# Substitutions in a minibinder against a Clavispora lusitaniae Alba-like protein

Target, a DNA/RNA-binding Alba-like domain-containing protein: MLSEKDKLLEVISEELDAFTSDSRNDYLEAAKKLGVTAKVDEAVVIIGNEPAPKYVASCTELLQKYKVVLLAASGRNLQKLVGVAEQIKHASNSQISQFNKVSTQPSLINPAYRAEQSMKNVQVFFGDDTASQSDTPSQSDSASAALREIRGHKVYDVPCLRIILAQNTDIPANGLSGWSLQKS

Starting 65-residue binder: SEEDENETEEERAERLENFKKNLKKLRKILRKKLKKAKKEGASEEIIETLETKIKVAYIILFYFF

In silico complex, binder last:
């Protein structure tokens, strides 16, 4: 029997994992059409809270290694993703093609959530790590409250962006079905 | 929201950055505790509690700052 905090954590984790898995499936389909092979867990990068220069550096290396990479973000990280992709192209001596896939997805995760909103509940949940075998009721309640804030109270419409960067790759005459080739 | 009317945006950003740093430190401590707990054969409840805290910290750190 799962506690409320465990149920909430599972819901949130499963949605985040599904976004990654869907992005990996998108990559595998595109890589096949573009004639490249890569470790999909390396060639697909989900944009999170790391500084943009770190993504630029790591993704530039991955692009040179695999010739095709996929960058993905939802919600608040869309602007960072766009900036990262532009900086990779700007820094490259090679011609890079960009394909974009824009979607709106139903999400159980509150797109406006920030860690600041849960700071007190999170501090209580983590506060006394010396407790050996038992969660106190207040720690379990605080965990559930923090996770409820991440989950929110409804199904949200969340914008998503996926970008494929392809370095020195022959582009199929029909392009990539479902993707938009960016002119420039 | 009504956090602290006298708190500047710079003070709020510093408070949040300190929270982020503390959460990163805590996640490292919890990972060490988990490794030790597994090595010493701690109960399933203790291991599951540590794993839950580590996962929650990761989700918040990676997705929500």

The site was largely helical. The binder's second helix lay against the target's E116, M119, V122, Q123 and F126. Its third helix met the target's L9, I12, L16, F125 and F126, and its tail reached the loop and helix around A115. All structures here were computed, and every change in binding reflects a model's assessment of the interface, with nothing measured.

## K to N at position 53, A to L at position 57

With these substitutions, the binder's predicted hold on the target loosened sharply. In the parent, the best design so far, K53 lay against the target's F125 and F126, and A57 against F126. The mutant could not be placed reliably. Asparagine may have been too short or leucine too bulky.

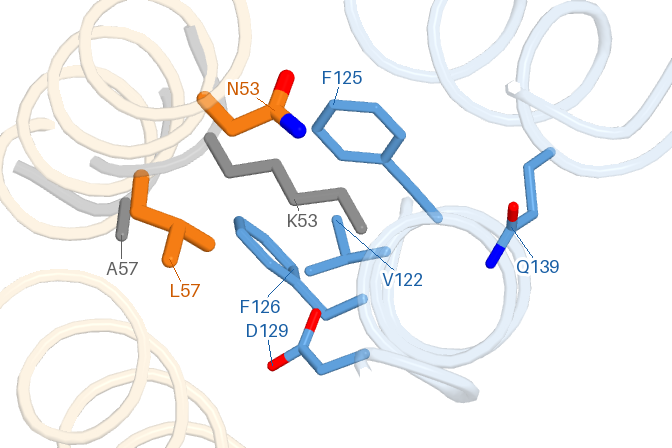
Substitutions at 53 and 57 overlaid on the parent's pose near target F125 and F126, with old side chains gray, new ones orange and target residues blue. These views use one predicted model apiece and draw its polar contacts as dashes; only those that persist from model to model count as bonds in the text.

## K to Y at position 55

The effect on predicted binding was strongly detrimental. The binder's K55 had rested on the target's L9, and the mutant had no dependable pose. A rigid ring may not fit where a flexible chain did.

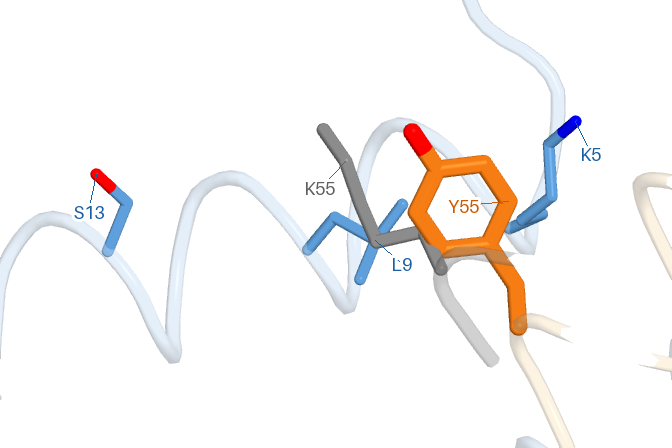
K to Y at 55, with target K5, L9 and S13.

## F to L at position 19

When leucine went in, predicted affinity fell steeply. The binder's F19 had covered the target's M119, V122 and Q123. No convincing complex emerged, perhaps because leucine could not span that patch.

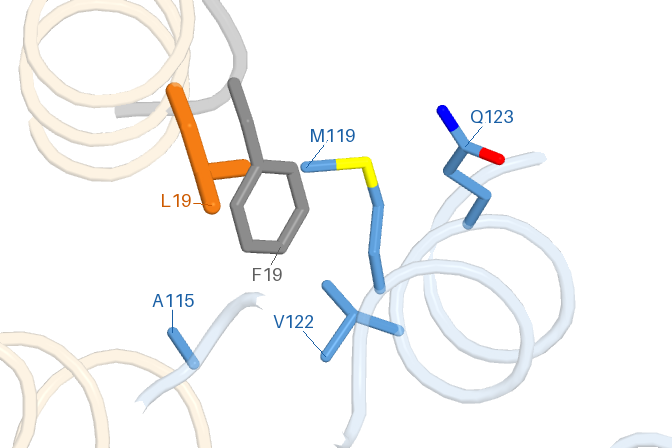
F to L at 19, with target M119, V122 and Q123.

## F to Y at position 19, I to V at position 60

Set against the parent, this mutant's modelled binding was far inferior, and its placement uncertain. Tyrosine added a hydroxyl to the ring facing the target's M119, while valine shortened a side chain touching V122. Either could have spoiled the fit.

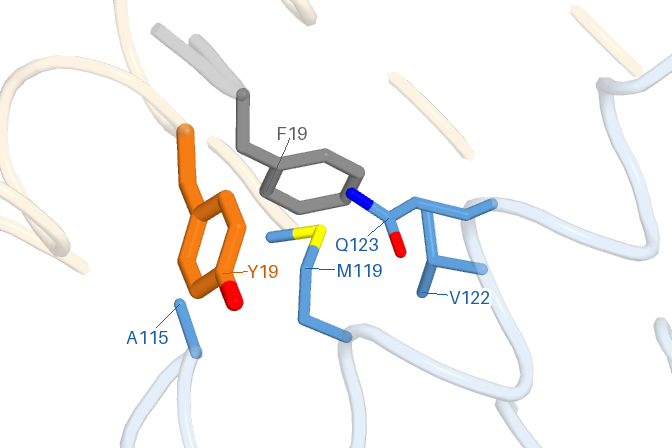
F to Y at 19, with target M119, V122 and Q123.

## L to G at position 26, I to V at position 59

The predicted grip weakened greatly, leaving no trustworthy pose. The binder's L26 had touched the target's F126, and I59 had touched I12 and L16. Both substitutions removed nonpolar surface, and glycine also tends to destabilize helices.

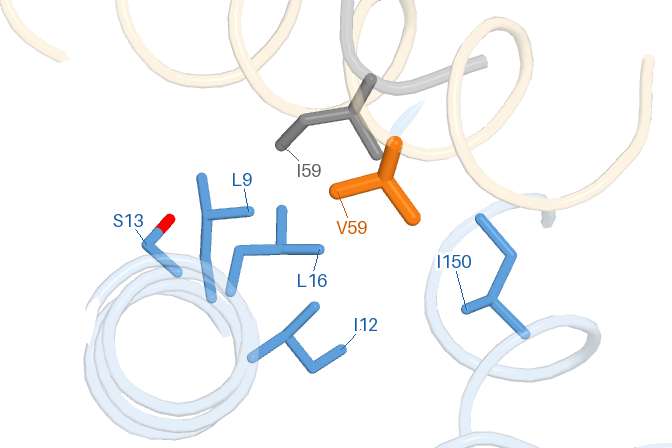
I to V at 59, with target L9, I12 and L16.

## F to N at position 65

The effect on computed binding was favorable, and this mutant became the parent. The binder's F65 had leaned on the target's A115. N65 instead met R76 and made a backbone hydrogen bond with A115, suggesting that a small polar residue suited this spot.

Elsewhere, the binder's K24 gained a salt bridge to the target's E50, L26 reached D129, and Y58 replaced I59 and Y63 against L16. The binder's F62 lost its backbone bond to N49. The gain may therefore have come from a broader resettling.

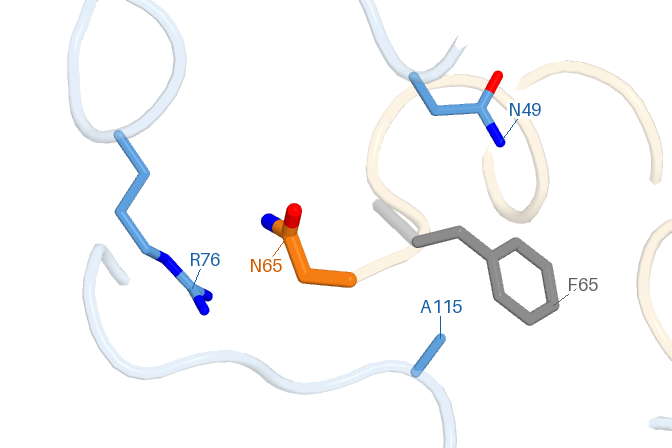
F to N at 65, with target N49, R76 and A115.

## L to F at position 23, N to H at position 65

With both rings introduced, expected affinity dropped dramatically and the binder found no clear seat. Its L23 had packed against the target's F126, and N65 against R76. Crowding at either spot was plausible.

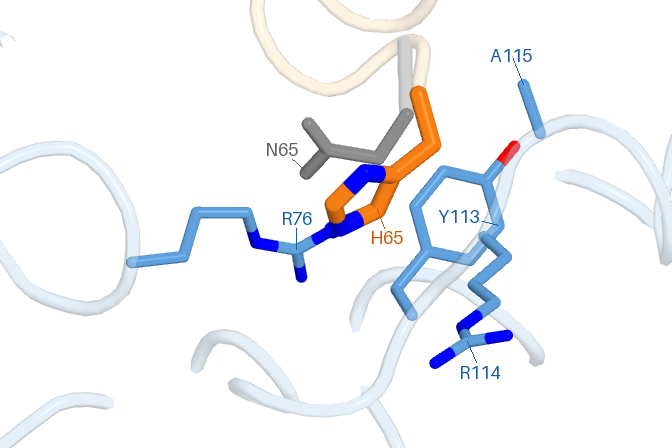
N to H at 65, with target R76 and A115.

## F to I at position 64

This mutant's predicted binding was about level with that of the parent, which was kept. The binder's F64 had touched the target's N49 and A115, whereas isoleucine kept only A115. The binder's Y63 picked up the target's I12, and the binder's L16 left E116. Apparently position 64 did not require a ring.

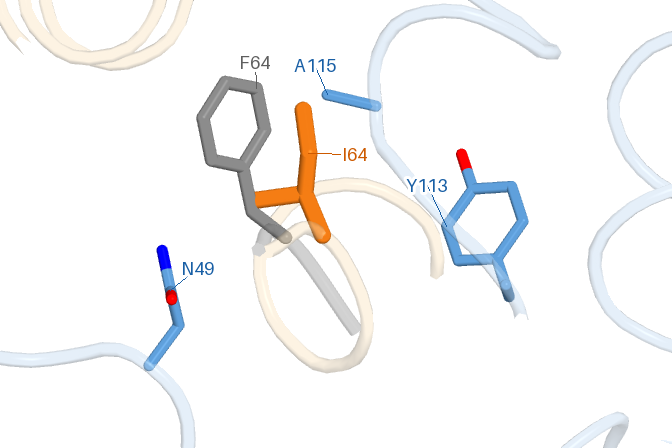
F to I at 64, with target N49, Y113 and A115.

## E to L at position 45, V to I at position 56

The modelled hold tightened, and both substitutions were carried forward. The binder's E45 had made no consistent contact, but leucine reached the target's Q133 and S134. At 56, isoleucine kept the target's L9 and F125 and exchanged F126 for L147, while the binder's L26 left D129. Added nonpolar contact probably helped, though neither substitution was tested alone on this parent.

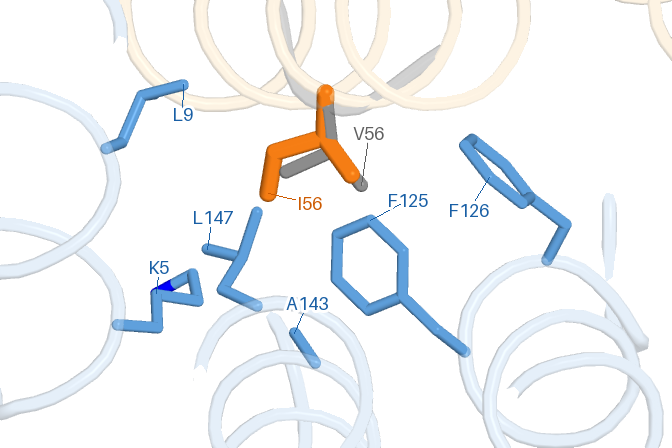
V to I at 56, with target L9, F125, F126 and L147.

## I to V at position 56, N to F at position 65

The effect of these reversions on predicted binding was severely unfavorable. Valine gave up the target's L147 for F126, and phenylalanine left R76 for A115. The salt bridge from the binder's K24 to E50 vanished, and the starting contacts with the target's L16 and N49 returned. The binder's L45 was still present, so it evidently could not sustain the gains alone.

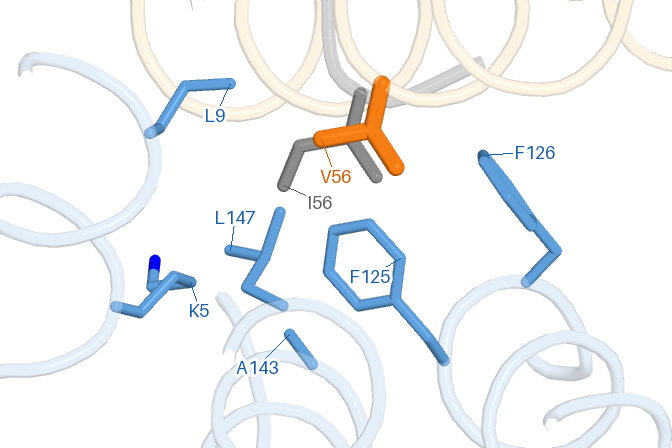
I to V at 56, with target L9, F125, F126 and L147.

## L to M at position 26, T to F at position 52

When these went in, computed affinity fell. Methionine kept the target's F126 and added T130. The binder's T52 had only grazed the target's K5, D6 and L9, whereas phenylalanine pressed on K5, L9, F125 and A143.

The binder's I56 traded L9 for A143, however, while A57 lost F126 and Y63 lost I150. The ring may have pushed the third helix out of its seat, although methionine's part was not separable.

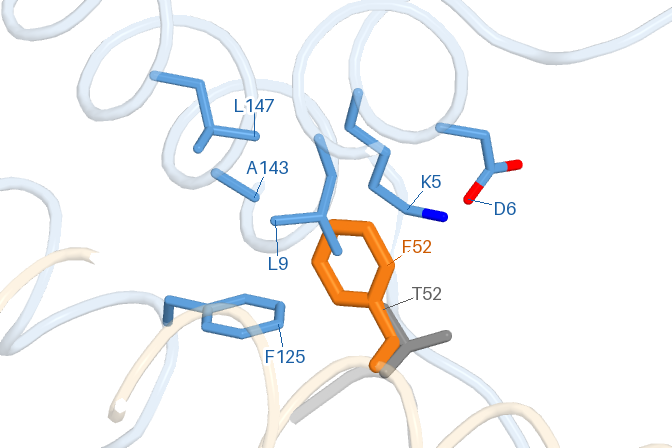
T to F at 52, with target K5, L9, F125 and A143.

## Y to F at position 63

Compared with the parent, this mutant's predicted binding was inferior. Like the binder's Y63, phenylalanine met the target's I109, Y113 and I150, and it added L16 and R76. Meanwhile the binder's Y58 lost L16 and N65 lost R76. Without its hydroxyl, the ring seemed to settle differently at its neighbors' expense. A nearby like-charge pair, binder R12 and target R114, separated, but the mutant still fared worse.

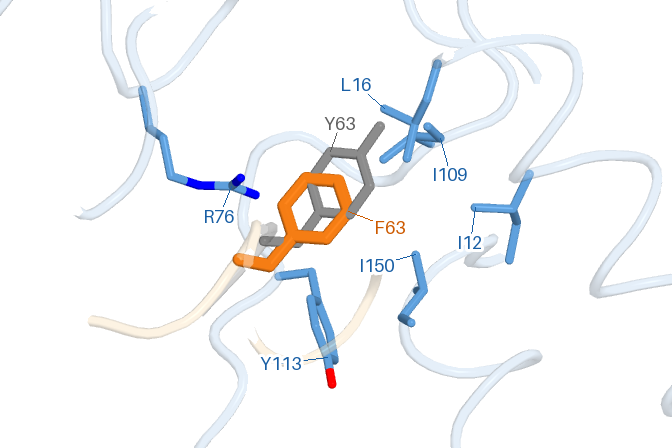
Y to F at 63, with target L16, R76, I109, Y113 and I150.

## L to H at positions 23 and 26

With the two histidines, the predicted hold slackened drastically, and no credible pose was found. Both binder leucines had rested on the target's F126. Polar, rigid rings were probably poor replacements for their aliphatic chains.

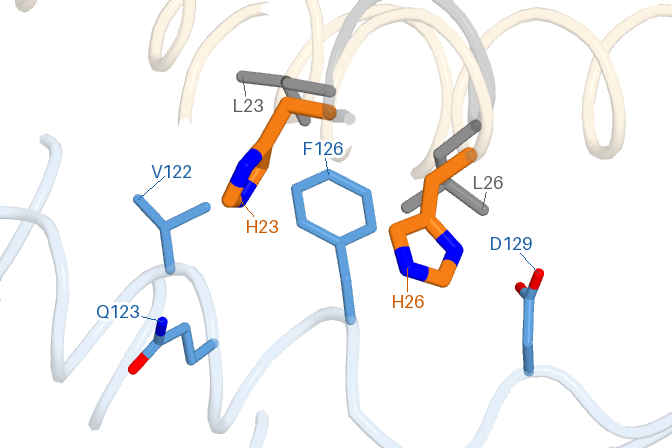
Histidines at 23 and 26 overlaid on the parent's pose, with target V122, F126 and D129.

## L to K at position 26, F to W at position 64

The effect on modelled binding was beneficial, making this mutant the parent. Lysine preserved the contact with the target's F126, presumably through its methylene groups. The binder's F64 had by then touched only A115, and the larger tryptophan reached the target's N49 too. That reach may have helped, but the credit belonged to the pair.

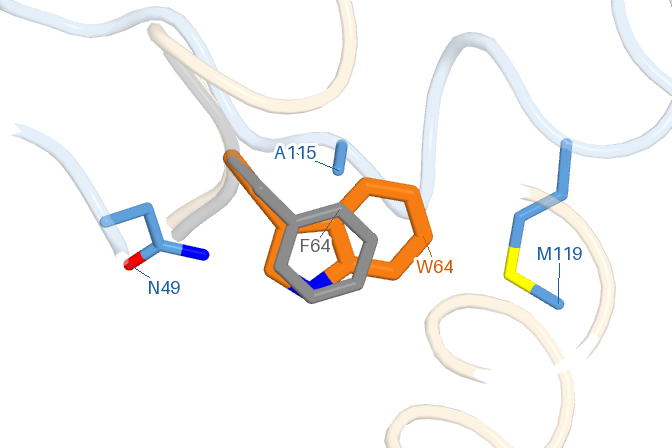
F to W at 64, with target N49, A115 and M119.

## I to F at position 59

When phenylalanine went in, predicted affinity declined. The binder's I59 had touched the target's I12, and the ring added L9 and S13. Yet the binder's K24 lost its bridge to E50, W64 lost N49, and N65 lost its backbone bond to A115. Extra bulk here seemed to disturb contacts farther away.

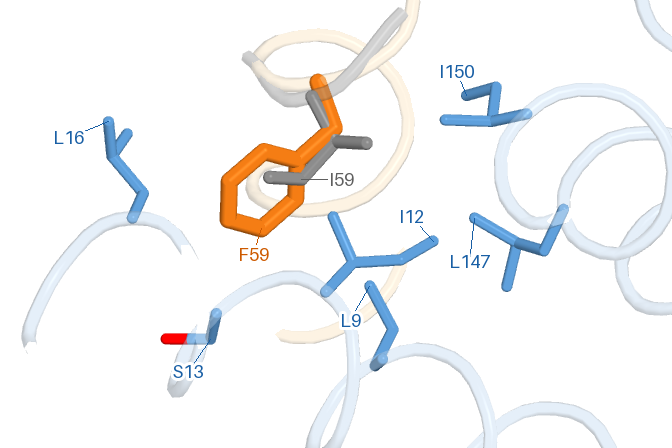
I to F at 59, with target L9, I12 and S13.

## The resulting design and the target's preferences

The best design overall: SEEDENETEEERAERLENFKKNLKKKRKILRKKLKKAKKEGASELIIETLETKIKIAYIILFYWN

It carried K26, L45, I56, W64 and N65. Its predicted binding was far better than the starting design's, with a confidently modelled interface.

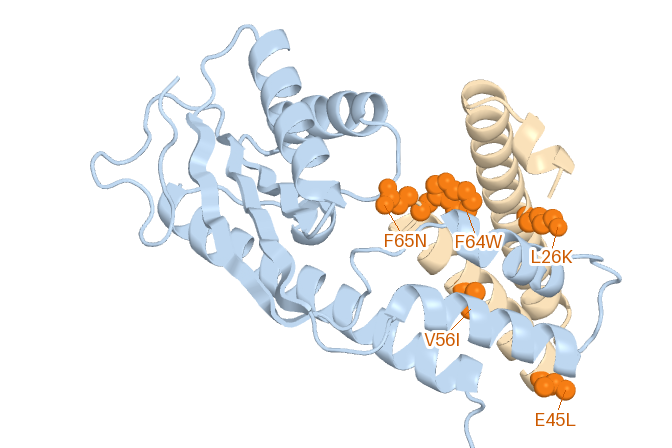
The final complex, with the target pale blue, the binder pale orange and side chains differing from the start as orange spheres.

The predictions favored a closely fitted, mostly nonpolar core. That meant phenylalanine at binder position 19 over the target's M119, V122 and Q123, and aliphatic surface from L23, K26, L30 and A57 around the target's F126. On the third helix, they favored a flexible K55 on the target's L9, and isoleucines at 56, 59 and 60 against L147, I12 and V122 respectively.

Toward the edges, the preferred binder had L45 by the target's S134, Y63 against I109, Y113 and I150, W64 by N49 and A115, and a small polar N65 at R76. Salt bridges joined its R12, K24 and K53 to the target's E116, E50 and D135. Support for K26, L45, I56 and W64 came only from paired substitutions.

The predictions argued against shrinking F19, removing the hydroxyl of Y63, or putting rings at 55 and 59. Rings at 23 and 52 were also suspect, though tested only in combination. Extra contacts at one position tended not to pay when they cost established ones elsewhere.